# A minibinder for a DUF6934 family protein

The target is a DUF6934 family protein from Chitinophagaceae, possibly a single domain of it. Its binding site is a patch of strands with hydrophobic side chains, bordered by polar residues and loops.

Target sequence: MSNPPYEFSRESLHRYTFTSSGKRAIDKVVEFTPMSKSDVYNLAFGDLLPNGEIDDKVNSNNGDIIKIFATVVDILQDFTEQNPAYIILFSGSTPLRTLLYKRILKTYYQSFSAKFAVLGLVDKEGESVQIPFDAESTDNYYAFLVKRIN

The starting design, a 68-residue minibinder: MELTQKQNIQVGIQVLQKLRKARKKYPAIRLKSVTQDESGLNVTAIFKNLEKGGKDVEVKFKAKFTDQ

Co-folded model of the target and the binder:
């Protein structure tokens, strides 16, 4: 990695926090929420609010986006190392946030694809279709699926 | 009720699709929780208020089991 990640804290089995220390200090959170009874989890990423909630629509432009990306990837790796069978299925809360996730996956794809299968979800003729993630594709992914390969 | 991994993925996709439809009215939403009963999954989402000083809104909806 050309930018080492921030140190993060695991506050619970499903919640991670770190501080973005670019232009200012901004507390960030990554939270995994079950999307099914067992093994499919959603990833939410954003700013940690004083009430413990997540603001996942704000892009802080703190001058450290690559380091933030590295930290989110490191957290994802940590969570899936604890739970190697879990599938992480996620989209942005806004189209801009979904594009942010695509950029994270693109930036780290080469190292990431050694450990993970990465799929993009697209709409085709009213159906949701899972296709291999292609960082150079013009496909309009609405969501992403990440699974460890053993 | 126990679902296969493929069924769990399809349920997750259904949840995301419902969130995408709601996003047309509420441009920022986040999944909060999913619980399961015999008729399907009960989904709770947080709809983010874009107005200054506005409060987020919690919304609940149902996702169906699909195994076709």

The binder's first helix lies against target M35, I87, L89, L121 and L145, while its first strand reaches target E31, K37 and E53. None of these binders has been made or tested; all structures and binding effects are predictions. Each round mutates the baseline, the best design so far, and mutated residues always belong to the binder.

## The first helix and the strand beside it

Round 1 makes I9->K and R23->E in the helix, where I9 rests on target I87 and L145, and R23 on target S93. Together they are a large setback for predicted binding. No reliable complex emerges. Burying a lysine among hydrophobic groups is probably costly, though the charge reversal may also matter.

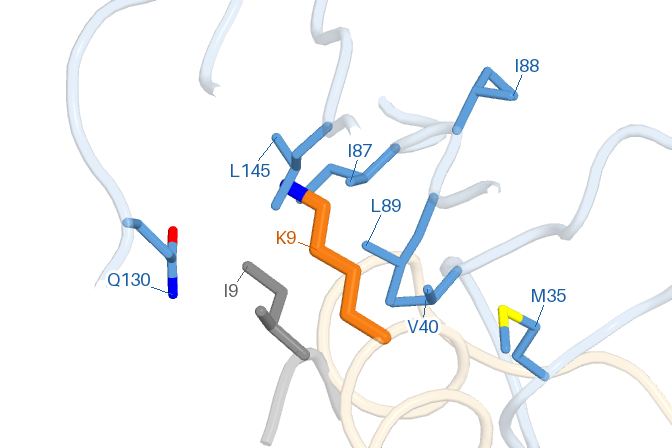
I9->K overlaid on the baseline pose near target I87 and L145, with the old side chain gray, the new one orange and target residues blue. These views use one predicted model apiece and draw its polar contacts as dashes; a bond that most other predictions lack is treated as absent in the text.

Round 2 pairs L19->K with I29->H. Helix residue L19 has no lasting target contact, and strand residue I29 only grazes target D56. The model estimates much weaker binding, with no dependable pose. The contacts do not explain this; the hydrophobic residues may support the binder's own fold.

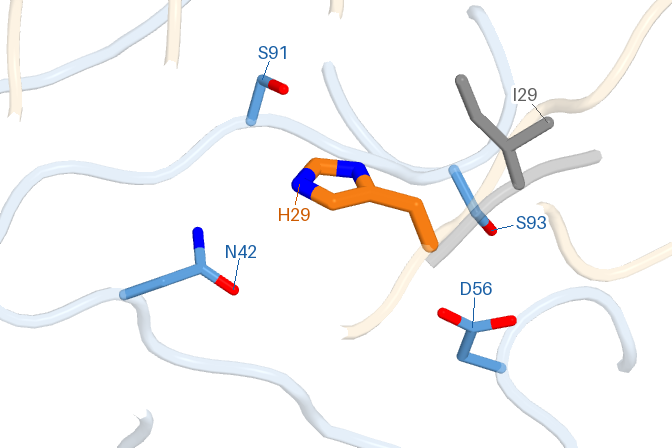
I29->H overlaid on the baseline pose near target N42 and D56.

Round 3 tries N8->I and R30->A. In the helix, N8 hydrogen-bonds to target S36, S38 and D39; on the strand, R30 forms salt bridges with target E31 and E53. Against the baseline, predicted binding is far worse, and the placement is uncertain. Alanine cannot pair with those acids, and isoleucine may suit its polar surroundings poorly.

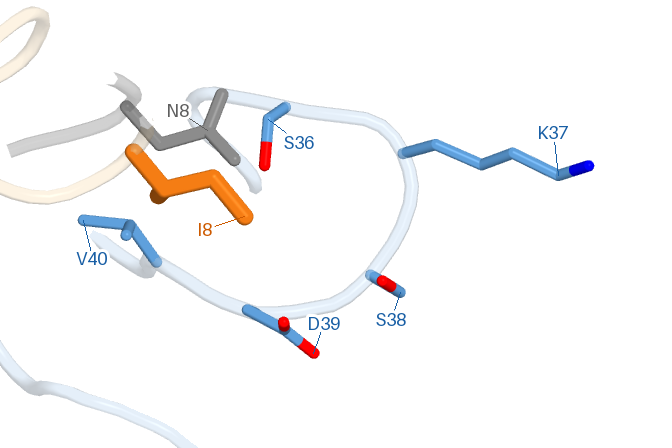
N8->I beside target S36, S38 and D39.

Round 4 combines Q5->R and I13->S in the helix. Q5 hydrogen-bonds to target D39 and leans on I87, while I13 contacts target L121 and Q130. The variant is predicted to lower affinity sharply and has no clear pose. Arginine may be repelled by nearby target K147, and serine offers little hydrophobic surface.

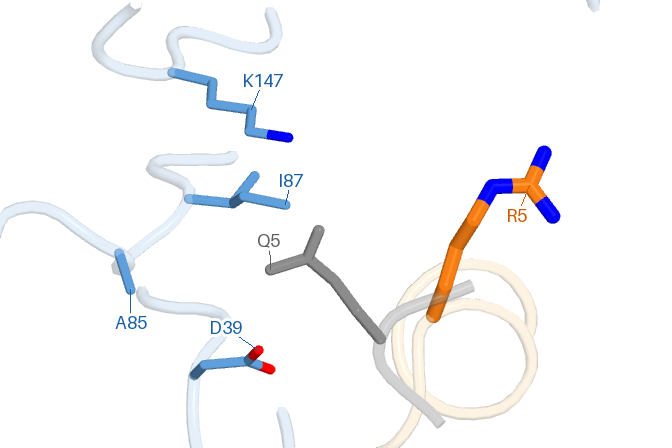
Q5->R overlaid on the baseline pose near target D39, I87 and K147.

Round 5 introduces G12->E and R23->A. Helix residue G12 brushes target M35 and L89, and R23 lies against target S93. The pair is a major setback for modelled binding, leaving no trustworthy complex. Glutamate plausibly crowds a tight, hydrophobic spot, although losing the arginine could contribute.

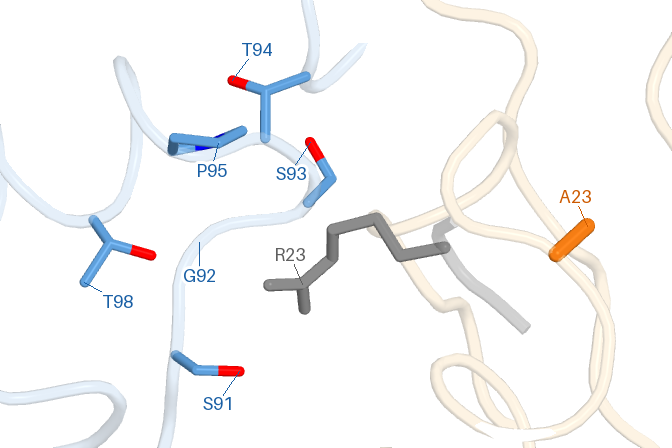
R23->A overlaid on the baseline pose near target S91, G92 and S93.

## Around the target's M35 loop

Round 6 makes V15->I in the helix and Q36->D on the strand. The old residues touch target M35 and K37, respectively. The model estimates improved binding, and both mutations enter the baseline. I15 still meets M35, whereas D36 has no steady partner and binder R30 loses its salt bridge to target E31. Isoleucine may cover the methionine more fully, but neither mutation is tested alone.

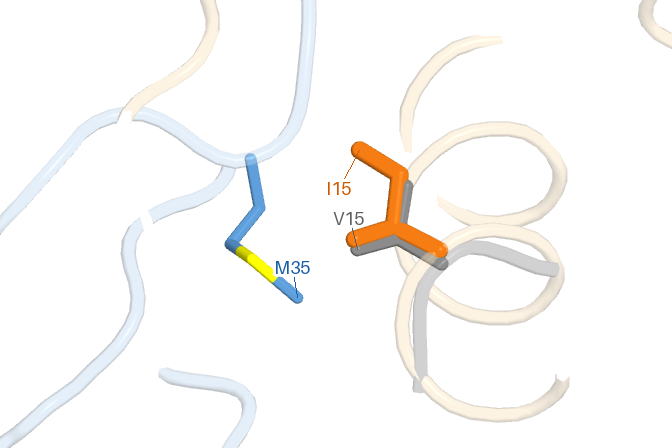
V15->I beside target M35.

Round 7 tries N8->Y and L50->S. N8 sits against target S36 and hydrogen-bonds to S38 and D39; L50, in a loop, has no consistent target contact. Predicted binding falls far below the baseline, without a reliable pose. The aromatic ring may be too bulky beside the target loop, or serine may unsettle the binder.

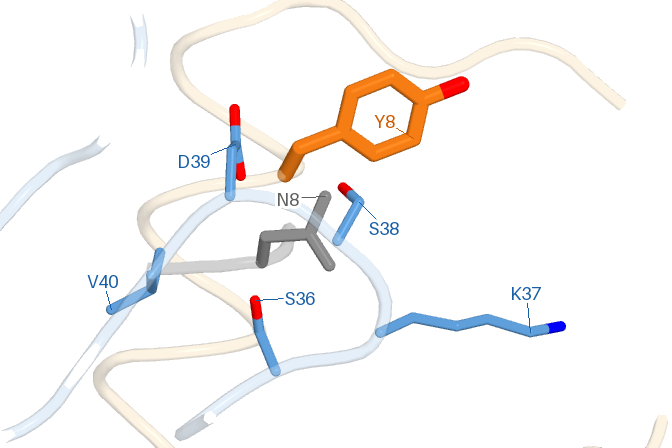
N8->Y overlaid on the baseline pose near target S36, S38 and D39.

Round 8 pairs L3->F with I9->V. Loop residue L3 has no regular partner, while I9 spans target I87 and L145. This variant is classed as affinity-lowering in the prediction. F3 reaches target K37, which also gains a salt bridge to binder D36, but V9 keeps only I87. Losing L145 suggests that valine is too short, although phenylalanine may share the blame.

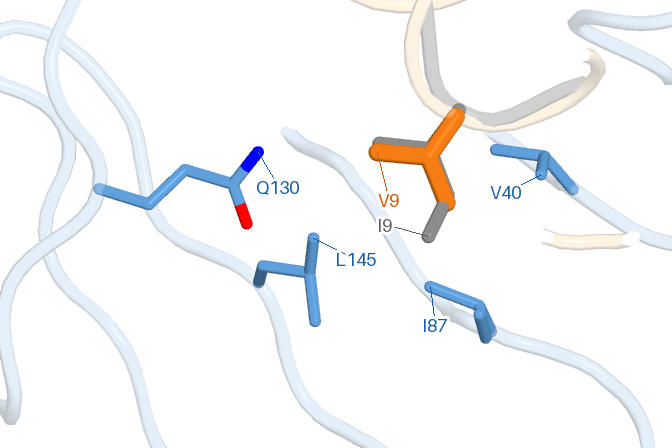
I9->V near target I87 and L145.

Round 9 introduces L16->Y and L50->R. Helix residue L16 nestles against target M35 and L89, and L50 lacks a steady partner. The mutations are a severe setback for predicted binding, and no convincing complex forms. Tyrosine's ring and hydroxyl may fit poorly in the leucine's hydrophobic niche.

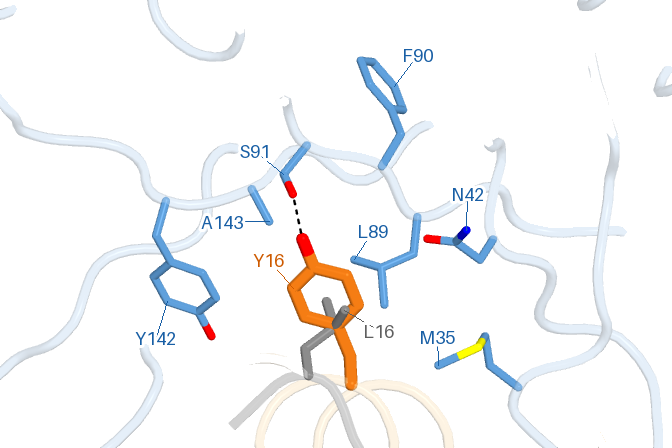
L16->Y near target M35 and L89.

## Along the helix face

Round 10 makes I13->M and Y26->N. I13 rests on target L121, while loop residue Y26 makes no persistent target contact. The model estimates greatly diminished binding and finds no secure placement. Flexible methionine may fit less snugly than branched isoleucine, or the loop may need its tyrosine.

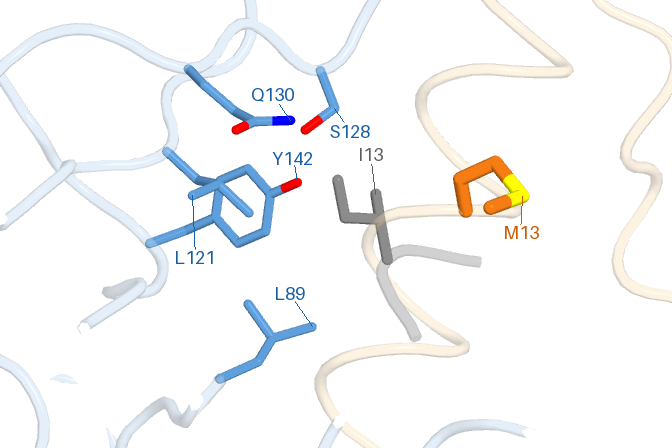
I13->M overlaid on the baseline pose near target L121 and Q130.

Round 11 combines N8->Q and I29->A. N8 engages target S36, S38 and D39, whereas I29 now has no stable target contact. Relative to the baseline, computed binding is far worse, with an uncertain pose. The longer amide may be misplaced, or alanine may leave a gap within the binder; the contacts cannot distinguish these.

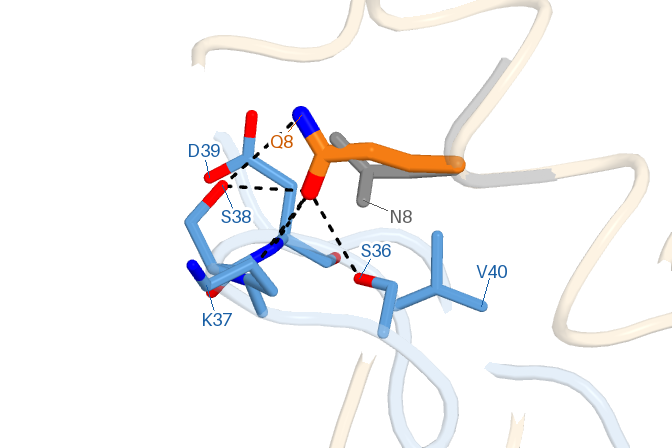
N8->Q beside target S36, S38 and D39.

Round 12 brings together I9->K and G12->E. I9 contacts target I87 and L145, and G12 lightly touches target M35 and L89. The variant is predicted to lose much of its affinity and lacks a credible pose. Although the new charges could pair along the helix, both would face hydrophobic surface, where shedding water is likely expensive.

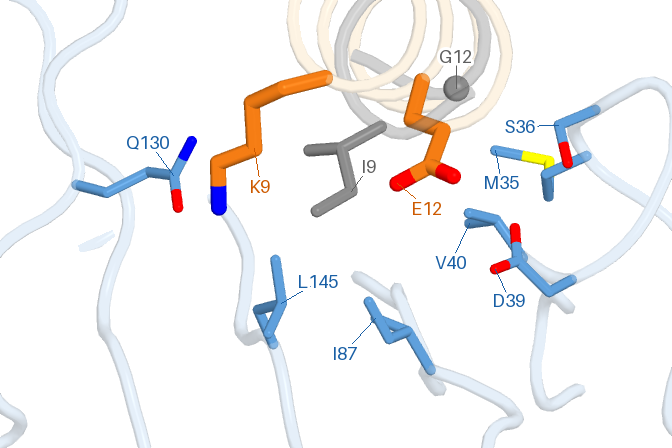
I9->K and G12->E overlaid on the baseline pose near target M35, I87 and L145.

Round 13 tries Q5->E and G12->A. Q5 leans on target I87 and now hydrogen-bonds to D39 and K147; G12 skims target M35 and L89. The pair is about neutral for predicted binding and is not retained. E5 forms a salt bridge with K147, and A12 contacts target M35 and V40, adding a backbone hydrogen bond to M35. These gains may be offset as binder N8 loses its bond to D39 and I9 loses target L145.

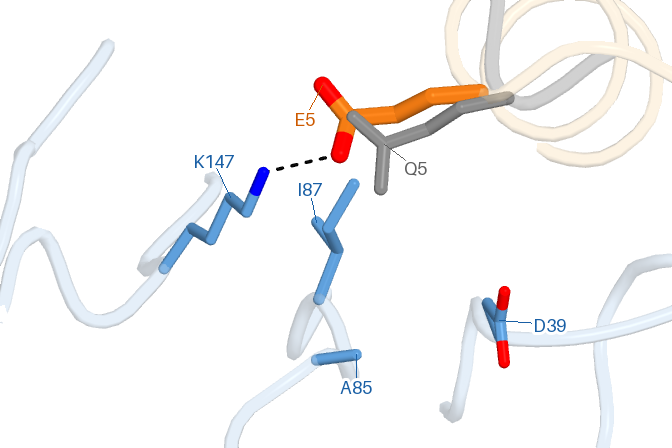
Q5->E near target D39, I87 and K147.

## The ends of the helix and the adjoining loops

Round 14 makes A28->N and I29->V, where the loop after the helix joins the strand. Neither old residue holds a target contact. The model estimates stronger binding, and both mutations join the baseline. N28 grazes target D56, and V29 meets target M35. Binder V11 gains contact with target S36 and R23 hydrogen-bonds to target S91, so the benefit may come from a small reseating of the binder.

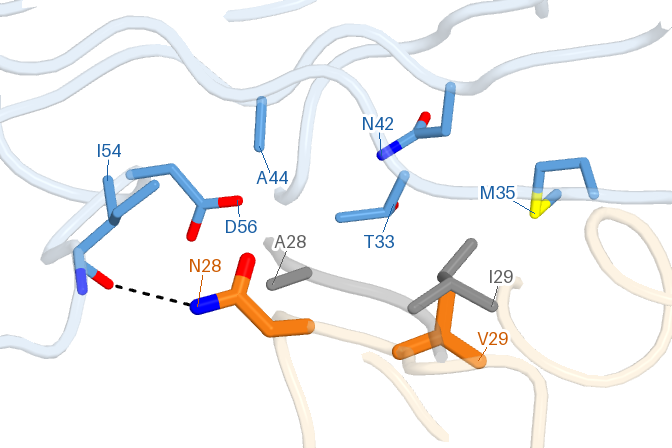
A28->N and I29->V near target M35, I54 and D56.

Round 15 pairs L3->F with K24->M. L3 now lies against target K37, and helix residue K24 just reaches target K57. Predicted binding is far worse than the baseline's. F3 keeps K37 and M24 finds no steady partner, while binder V11 loses target S36 and G12 loses a backbone bond to target M35. The helix may have shifted despite gains elsewhere.

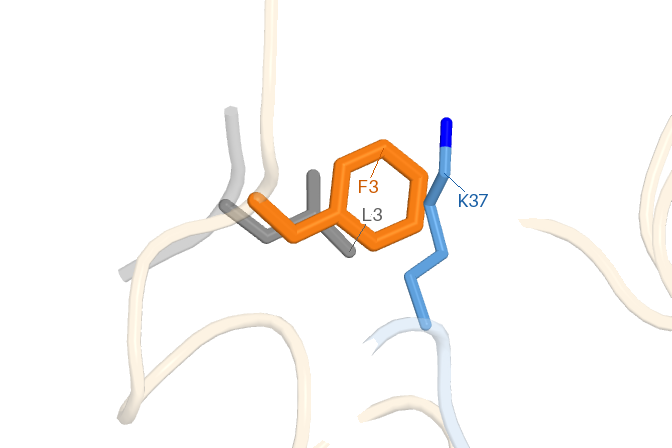
L3->F beside target K37.

Round 16 introduces I15->A and N28->Q. I15 covers target M35, and N28 brushes target D56. The variant is rated as strongly affinity-lowering in the model. A15 scarcely reaches M35, Q28 only skims target I54 and D56, and binder N8 loses hydrogen bonds to target S36 and the K37 backbone. Lost packing on the methionine is a plausible cause.

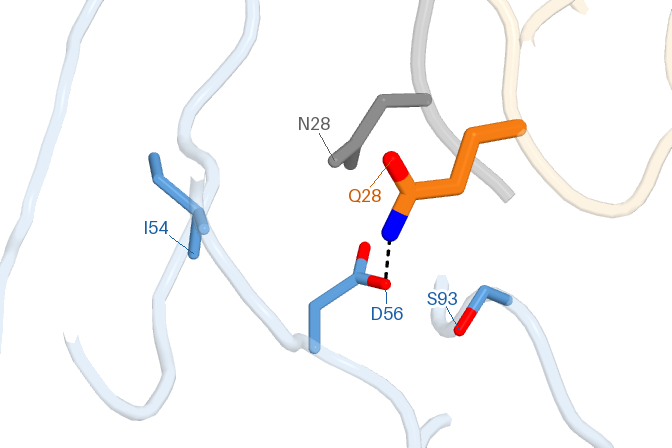
N28->Q near target I54, D56 and S93.

Round 17 combines Q5->E and N8->K. Q5 touches target I87 and hydrogen-bonds to K147; N8 bonds to target S36, S38 and the K37 and S38 backbone. The pair improves predicted binding and becomes part of the baseline. E5 forms a salt bridge with K147, while K8 only grazes target D39 and V40, so the asparagine's bonds are dispensable here. Farther away, binder P27, R30 and L31 gain contacts with target K57, I54 and T33, respectively. Charge complementarity may help, but neither mutation is isolated.

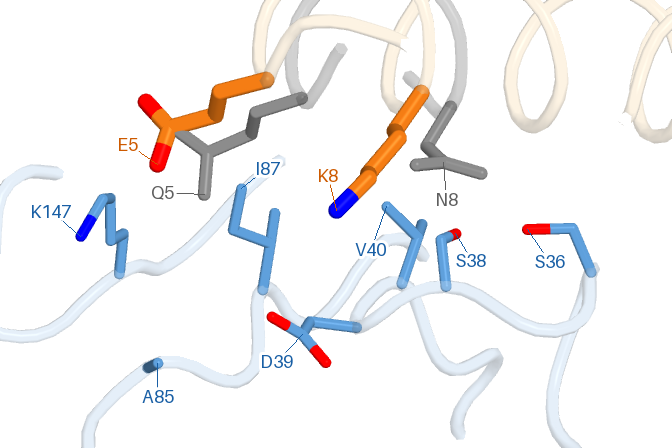
N8->K and Q5->E near target D39, V40, I87 and K147.

Round 18 tries R20->L and P27->E. Helix residue R20 forms a salt bridge with target D123 and rests on Y142; the backbone of loop residue P27 hydrogen-bonds to target K57. The model estimates far weaker binding, with no reliable pose. Leucine cannot keep the salt bridge, and removing proline may loosen the loop.

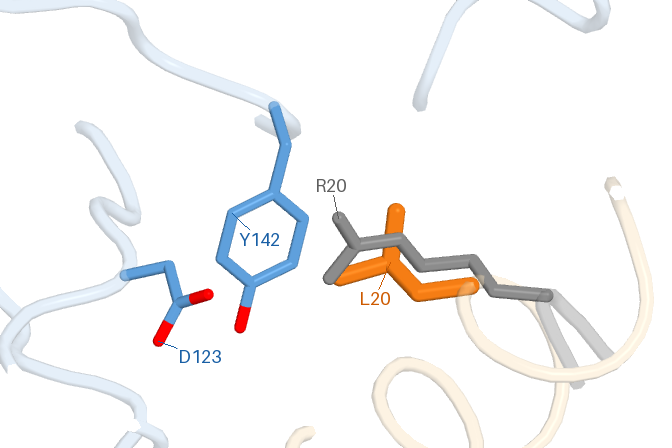
R20->L near target D123 and Y142.

Round 19 makes N28->Y and V29->I. In this baseline, N28 lightly touches target K57 and V29 has no steady partner. Computed binding is far worse. Y28 hydrogen-bonds to target D56 and contacts D56, K57, S93 and T94, while I29 makes a backbone bond to S93. However, binder P27 loses its bond to K57 and K48 leaves target E53, suggesting that the new contacts displace a better arrangement.

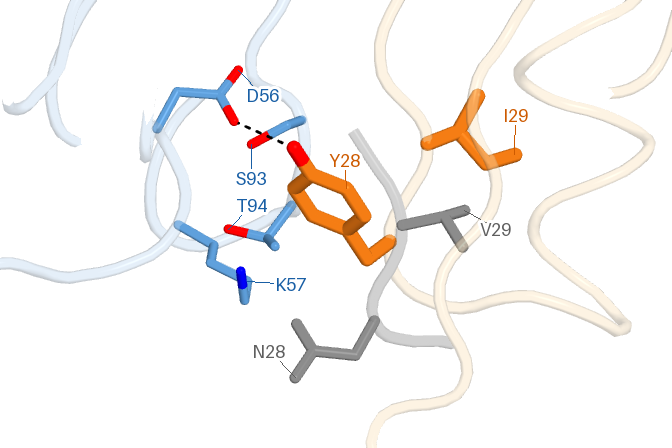
N28->Y and V29->I near target D56, K57, S93 and T94, with the old binder overlaid on the new pose.

## The whole interface

The best design comes from round 17 and carries Q5->E, N8->K, V15->I, A28->N, I29->V and Q36->D. It is predicted to bind far better than the starting design, with a confidently modelled interface.

Final sequence: MELTEKQKIQVGIQILQKLRKARKKYPNVRLKSVTDDESGLNVTAIFKNLEKGGKDVEVKFKAKFTDQ

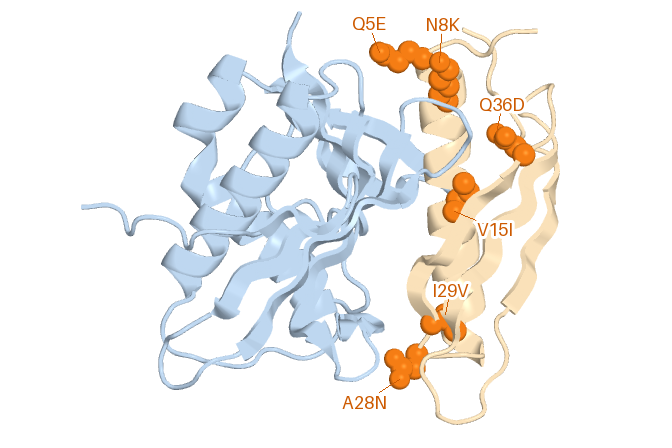
The final complex, with the target pale blue, the binder pale orange and the side chains that differ from the start as orange spheres.

The predictions favor an aliphatic helix face: binder I9 on target I87 and L145, I13 on target L121 and Q130, I15 on target M35, and L16 on target M35 and L89. Binder L31 and V34 also cover M35. Position 12 appears to need a small residue, glycine or alanine.

Around this core, they favor matched charges: binder E5 with target K147, R20 with D123, R23 with D56, and R30 with E31 and E53. Lysine is favored at binder position 8 when accompanied by E5, and P27, N28 and V29 are the preferred sequence leading into the strand.

Since every round changes a pair of residues, individual preferences remain inferences. The predictions argue against charges at binder positions 9 and 12, shorter side chains at 9, 13 and 15, aromatic rings at 3, 8, 16 and 28, and removing the interface arginines.